Side-chain preferences of a nanobody against bifunctional AAC/APH

A lone lysine stands among the glutamates, aspartates and histidines that line the binding site on bifunctional AAC/APH, a bacterial enzyme that inactivates aminoglycoside antibiotics. The binder is a nanobody of 113 residues, and both chains are numbered sequentially as shown, without an antibody numbering scheme. Every structure and change in binding described here is a computed prediction, not a measurement.

Target sequence: MNIVENEICIRTLIDDDFPLMLKWLTDERVLEFYGGRDKKYTLESLKKHYTEPWEDEVFRVIIEYNNVPIGYGQIYKMYDELYTDYHYPKTDEIVYGMDQFIGEPNYWSKGIGTRYIKLIFEFLKKERNANAVILDPHKNNPRAIRAYQKSGFRIIEDLPEHELHEGKKEDCYLMEYRYDDETIMGRIIEINARSEKIFNKLKDEK

Starting nanobody: EVQLVESGGGVVQPGGSLRLSCVASRIDYDLYTVAWYRQTPGNQRDWLATISYTGYTNYADSVKGRFTVSRDNAKNTVYLQMNSLRPEDTALYYCRDVRENYWGQGTLVTVSS

The predicted pose of the binder on its target:
């Protein structure tokens, strides 16, 4: 994967990224919300975890801002067992899950996560004809939940005791973005950074 | 390293029942979402059933109504109850921790024809 939009680059994770991944995933500020502060990664254990084969398609990516690596994302195709894990109804639709973090706290709360998610939505529609994207944030992470809602996700289900985090079984939300949803947020996303000319052209000409 | 351990396989007559169990090799590892599979010689593993930590379940059409997946979280154990067994159910049965991708070694079920 190599997606570039202004300051943001989304690229495939490579072996040389793991020392920086280790920096992020041993930072207690990051671990509080991703993985847990009780994680004891070494370079070897980290590489093993983040190179492990996946049951179906997975994209493991580095998020860059102004050519500086600042975060990690993984985008994975849903398969039979994951539908059960997420309490998500299985259909013939194409559904992807997402999991991501910004590993540099100075880059938090600047809208970069929302821009990243939007670029992944466009990629999955264009390159995979996806129908929906899901994720499962902890209920006790309201900043993440608000950012996901601004990106067009909606809460569709409770996931009680969904994840073990720091020795505690955490409750999560199942959140869903649908490409065929004509919500007010979907319209806002469609027209925000796009020129009115492109929108009017699609409506008026073809 | 965590491994899963299946048990309860054996030889049974057609129409019989068996209950398989799945546990983790380490007492300090909680099973979360667990799936059951079976494999016959020369074929790929077939997914049968999955159960989430809180008891949400899905089944393959081939076993729906005959097989029931369940769990006892106090014992950290997942079960596969197999009823109305047929000769075509003869296979090696595996459990899998879906999140961590840990597998068991399998337990053999033979339905005498």
């Amino acid at each position: 994967m190599n997606i570039v939009e202004n300051e943001i680059c989304i690229r495939t994770l490579i072996d040389d990224d793991f020392p920086l991944m280790l920096k992020w995933l041993t930072d207690e500020r990051v671990l509080e919300f991703y993985g847990g502060r009780d994680k004891k990664y070494t370079l070897e254990s980290l590489k093993k975890h983040y190179t492990e084969p996946w049951e179906d398609e997975v994209f493991r990516v580095i998020i860059e801002y102004n050519n500086v690596p600042i975060g990690y994302g993984q985008i994975y195709k849903m398969y039979d067992e994951l539908y059960t894990d997420y309490h998500y109804p299985k259909t013939d639709e194409i559904v992807y899950g997402m999991d991501q973090f910004i590993g540099e706290p100075n880059y938090w709360s600047k809208g970069i996560g929302t821009r990243y998610i939007k670029l992944i939505f466009e990629f999955l529609k264009k390159e995979r004809n996806a129908n929906a994207v899901i994720l499962d944030p902890h209920k006790n992470n309201p900043r993440a939940i608000r950012a996901y809602q601004k990106s067009g996700f909606r809460i569709i289900e409770d996931l009680p005791e969904h994840e073990l985090h720091e020795g505690k079984k955490e409750d999560c939300y199942l959140m869903e973005y649908r490409y065929d949803d004509e919500t007010i947020m979907g319209r806002i996303i469609e027209i925000n950074a796009r020129s009115e000319k492109i929108f009017n052209k699609l409506k008026d000409e073809k | 390293e965590v491994q899963l351990v299946e048990s309860g396989g054996g030889v049974v007559q057609p129409g019989g029942s068996l209950r398989l169990s799945c546990v983790a090799s380490r007492i300090d590892y909680d099973l979360y979402t667990v799936a059951w599979y079976r494999q016959t010689p020369g074929n790929q593993r077939d997914w049968l059933a999955t159960i989430s930590y809180t008891g949400y379940t899905n089944y393959a059409d081939s076993v729906k109504g005959r097989f029931t997946v369940s769990r006892d979280n106090a014992k950290n154990t997942v079960y596969l109850q197999m009823n109305s067994l047929r000769p075509e159910d003869t296979a090696l049965y595996y459990c899998r921790d879906v999140r961590e991708n840990y597998w068991g070694q399998g337990t053999l079920v033979t339905v005498s024809s």

In the starting model, the nanobody's framework and CDR3 meet the target's helical Asp80, Glu81 and Asp85, while CDR2 lies across Thr84 and His87. All three CDRs also reach a loop and strands carrying target residues Pro160 to Leu164 and the lysine, Lys169. Each variant is made from the best design so far, called the parent, and compared with it.

When Y56T is put into the nanobody, predicted affinity falls sharply. In the parent, Tyr56 of CDR2 rests against the target's Thr84 and His87. The variant has no reliable modelled pose, so its contacts are unknown, but threonine is probably too short to cover the surface that the ring spans.

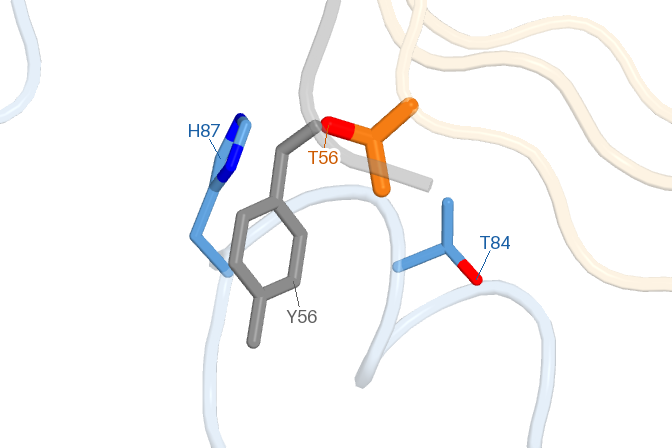
Y56T beside target Thr84 and His87, with the old side chain in gray, the new one in orange and target residues in blue. The close-ups each come from a single predicted structure, whose polar contacts are dashed; only those that persist from model to model count as bonds in the text.

R99Y leaves the predicted hold on the target much looser. Arg99 in CDR3 forms a salt bridge with the target's Asp85 and hydrogen-bonds to both the side chain and backbone of His162. The tyrosine variant cannot be placed with confidence. A neutral ring cannot pair with the aspartate's charge, which plausibly accounts for the loss.

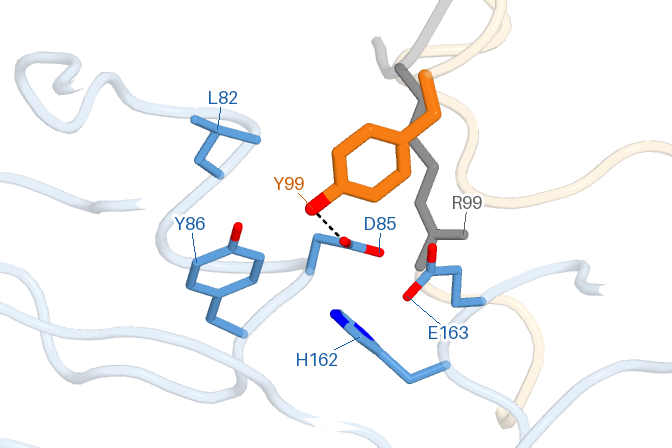
R99Y with target Asp85, His162 and neighbouring residues.

If R99K is applied instead, predicted binding stays about flat. Lysine reproduces the salt bridge to Asp85 and the hydrogen bonds to His162, and the nanobody's Asp30 settles against the target's Lys169. Either positive side chain seems to serve here, and with no clear gain the parent keeps arginine.

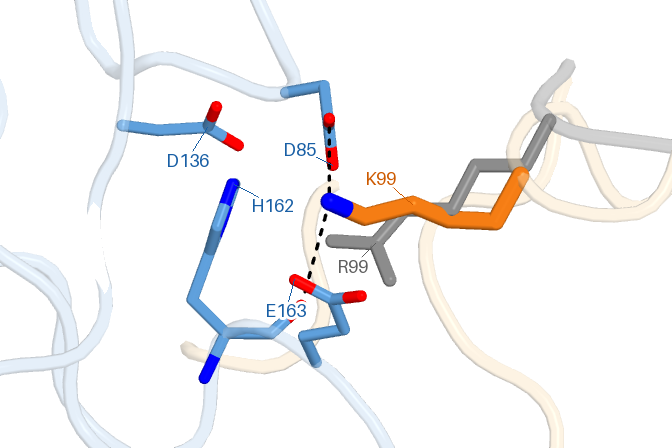
R99K with target Asp85, Asp136, His162 and Glu163.

Given Y56L, the variant is expected to fall short of the parent. No dependable pose shows what becomes of the contacts with Thr84 and His87. The loss is smaller than with threonine, suggesting that hydrophobic bulk replaces part of what the flat ring supplies.

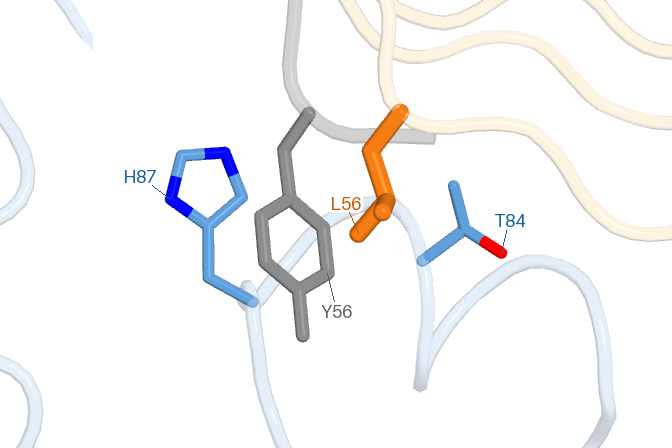
Y56L beside target Thr84 and His87.

For Y53R, the computed result is a gain in binding over the parent. Tyr53 in CDR2 lies against the target's Glu161 and Lys169 and hydrogen-bonds to the lysine. Arginine gives up that bond but still leans on Lys169, and it forms a salt bridge with Glu161. The new ion pair apparently outweighs the like charge nearby. Y53R is carried forward.

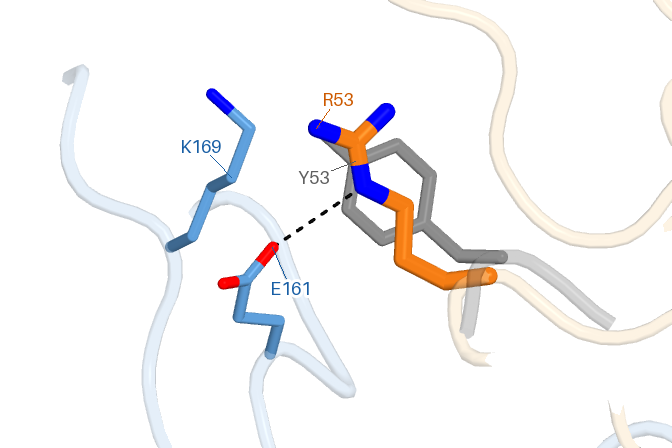
Y53R with target Glu161 and Lys169.

With R53K in this new parent, predicted affinity drops. Lysine remains near the positive charge of Lys169 but neither rests against it nor bridges to Glu161. The nanobody's Tyr32 also leaves the target's Leu164 and gains a hydrogen bond to the Glu161 backbone. Charge alone is therefore unlikely to suffice at position 53, where arginine's longer reach and broad guanidinium group may matter.

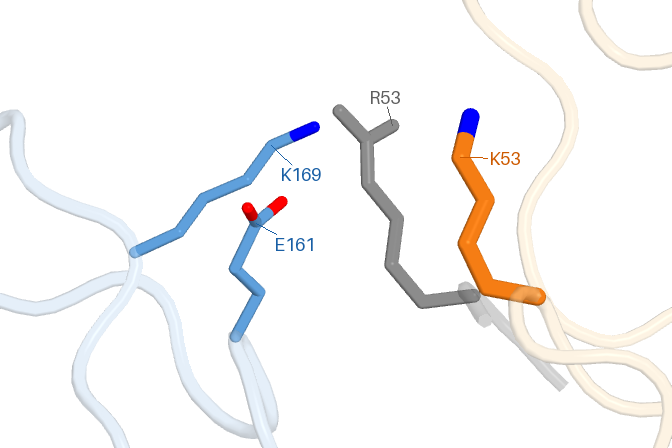
R53K with target Glu161 and Lys169.

V98T makes the modelled grip on the target far weaker. Val98 in CDR3 sits against the target's Glu81, and threonine keeps its shape while exchanging a methyl for a hydroxyl. The variant yields no trustworthy pose, so contacts cannot explain so large an effect, although burying a polar group is one possible cost.

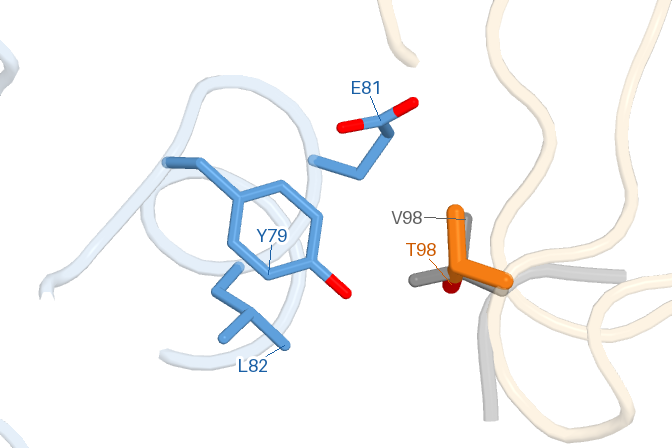
V98T with target Tyr79, Glu81 and Leu82.

If Y56V is introduced, binding is predicted to go down. Valine loses the contacts with Thr84 and His87 and touches the target's Ile198 instead. The nanobody's Asn58 also loses its hydrogen bond to Thr84, while its Tyr29 picks up Leu164. The tyrosine ring may thus help to seat this part of CDR2.

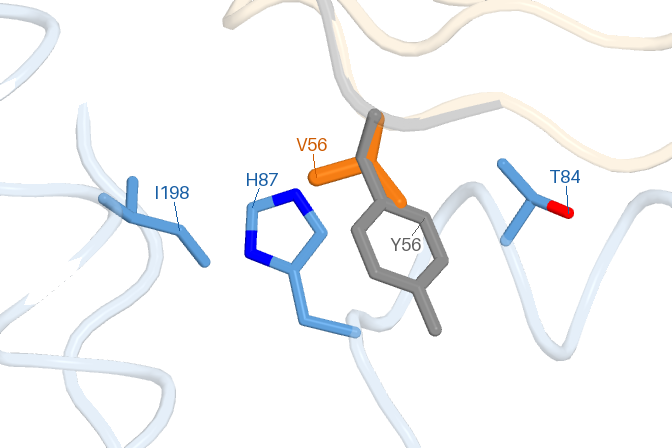
Y56V with target Thr84, His87 and Ile198, the old binder laid onto the new pose.

Given R99K, now in a parent that carries Arg53, the variant is expected to surpass that parent in binding. Here Arg99 bridges to both Asp85 and Asp136 of the target. Lysine gives up Asp136 and the close packing with His162, but keeps the Asp85 salt bridge and the His162 hydrogen bond, and adds a bond to the His162 backbone. These exchanges do not clearly explain the gain. Since the same mutation was neutral earlier, its value seems to depend on the rest of the interface. R99K is retained.

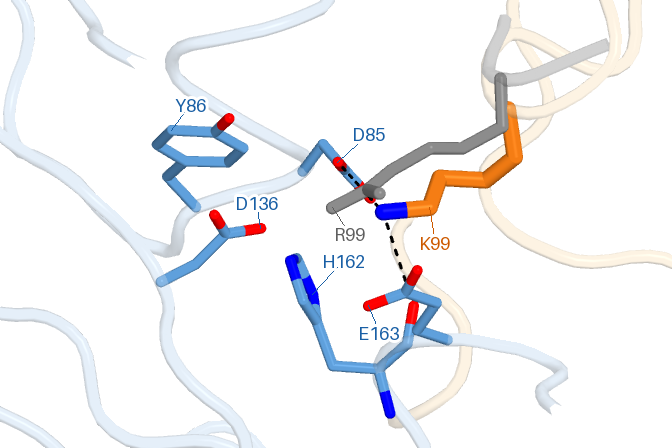
R99K with target Asp85, Tyr86, Asp136, His162 and Glu163.

The D30G variant shows a large loss in computed binding. Asp30 in CDR1 lies against the target's Lys169 and forms a salt bridge with it, whereas glycine makes no lasting contact. Removing the lysine's charge partner is the likely cause, and glycine may also make the loop more flexible.

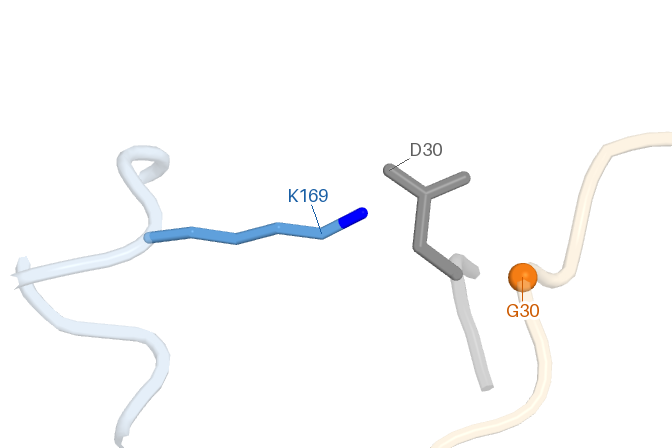
D30G beside target Lys169.

When T54H enters the nanobody, predicted affinity declines. Thr54 in CDR2 rests on the target's Pro160. Histidine instead lies against His87 and hydrogen-bonds to the Pro160 backbone. The new bond brings no net benefit, perhaps because the larger ring fits this space less comfortably.

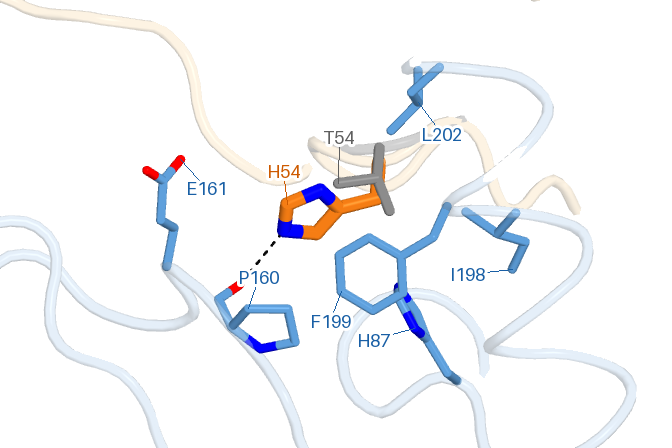
T54H with target His87, Pro160 and nearby residues, the old binder laid onto the new pose.

Y32N leaves the nanobody with a looser predicted hold. Tyr32 in CDR1 covers the target's His162, Glu163 and Leu164, while the small, polar asparagine keeps no steady contact. In CDR2, Ser52 also loses Thr84 and Arg53 loses its salt bridge to Glu161, so bulk at position 32 may support the neighbouring loop.

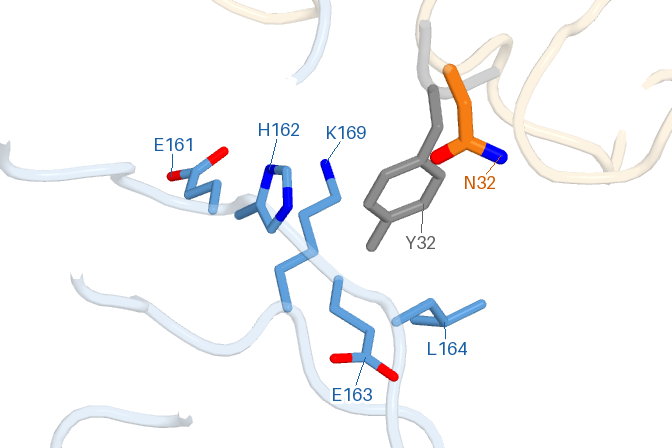
Y32N with target Glu161 to Leu164 and Lys169.

If Y56D is applied, predicted binding goes down steeply. The variant's pose is too uncertain to describe. Aspartate lacks the ring that meets Thr84 and His87 and brings negative charge to an already acidic surface, and both could contribute.

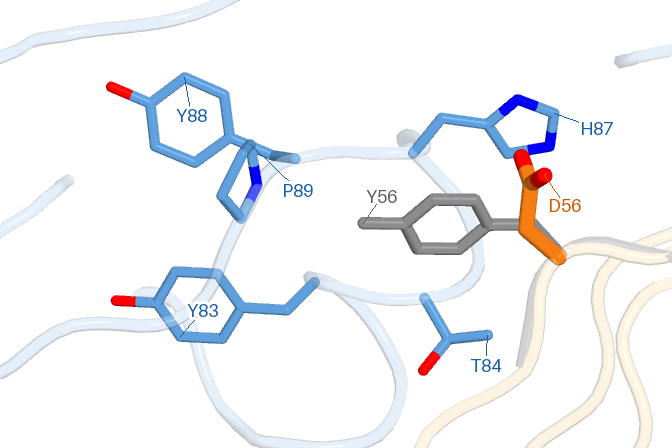
Y56D with target Thr84, His87 and their neighbours, the variant laid onto the earlier design's pose.

Given R53W, the variant is expected to fall far short of the parent. Tryptophan still touches Glu161 and Lys169 and escapes the like-charge encounter, but a hydrogen bond replaces the salt bridge to Glu161. The nanobody's Tyr32 also loses His162 and gains Lys169. As with tyrosine and lysine, the absence of that salt bridge accompanies poorer predicted binding, and the bulky indole may add crowding.

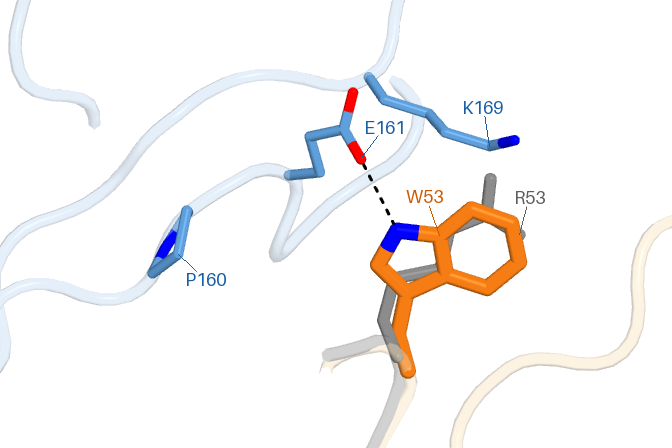
R53W with target Pro160, Glu161 and Lys169.

For Y32L, computed binding comes out ahead of the parent. Leucine gives up the tyrosine's contacts with His162 and Glu163, keeps Leu164 and adds Lys169. The nanobody's Lys99 now lies against His162 and Glu163, though without its bond to the His162 backbone, and Asp30 keeps its salt bridge to Lys169 but no longer packs against it. Leucine plausibly supplies the nonpolar surface that asparagine lacks while leaving more room for Lys99 than tyrosine does. Y32L is kept.

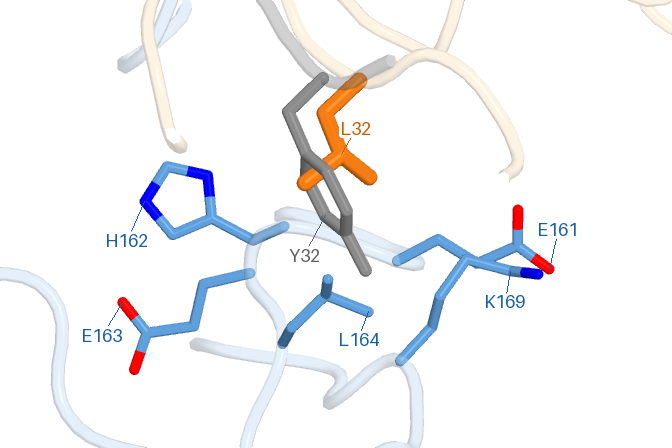
Y32L with target Glu161 to Leu164 and Lys169.

The best design overall is Y32L+Y53R+R99K, which has a confidently modelled interface and is predicted to bind far better than the starting nanobody.

Final nanobody: EVQLVESGGGVVQPGGSLRLSCVASRIDYDLLTVAWYRQTPGNQRDWLATISRTGYTNYADSVKGRFTVSRDNAKNTVYLQMNSLRPEDTALYYCRDVKENYWGQGTLVTVSS

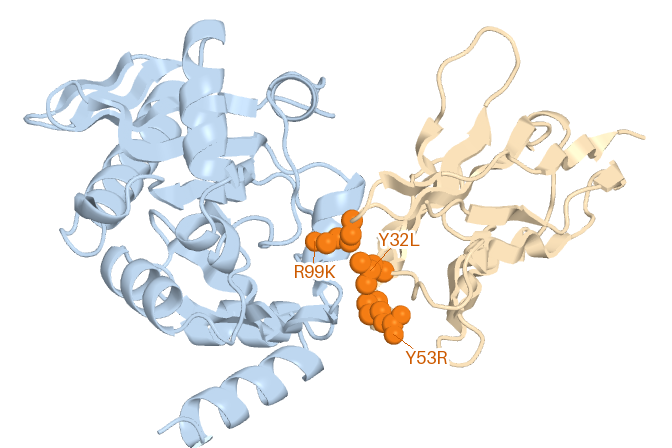
The final complex, with the target in pale blue, the nanobody in pale orange and the side chains that differ from the start as orange spheres.

Against this target, the predictions favor well-placed charge pairs: aspartate at binder position 30 for Lys169, arginine at 53 for Glu161, and a positive residue at 99 for Asp85 and His162, with lysine preferred once Arg53 is present. They also favor fitted packing from leucine at 32 against Leu164, threonine at 54 against Pro160, tyrosine at 56 across Thr84 and His87, and valine at 98 against Glu81. The nanobody's Thr33, Tyr37, Trp47 and Arg96 engage further acidic residues in the model, although their preferences are untested. The predictions argue against smaller or acidic replacements for Tyr56, aromatic residues at 53 or 99, lysine at 53, glycine at 30, histidine at 54, and small polar side chains at 32 or 98.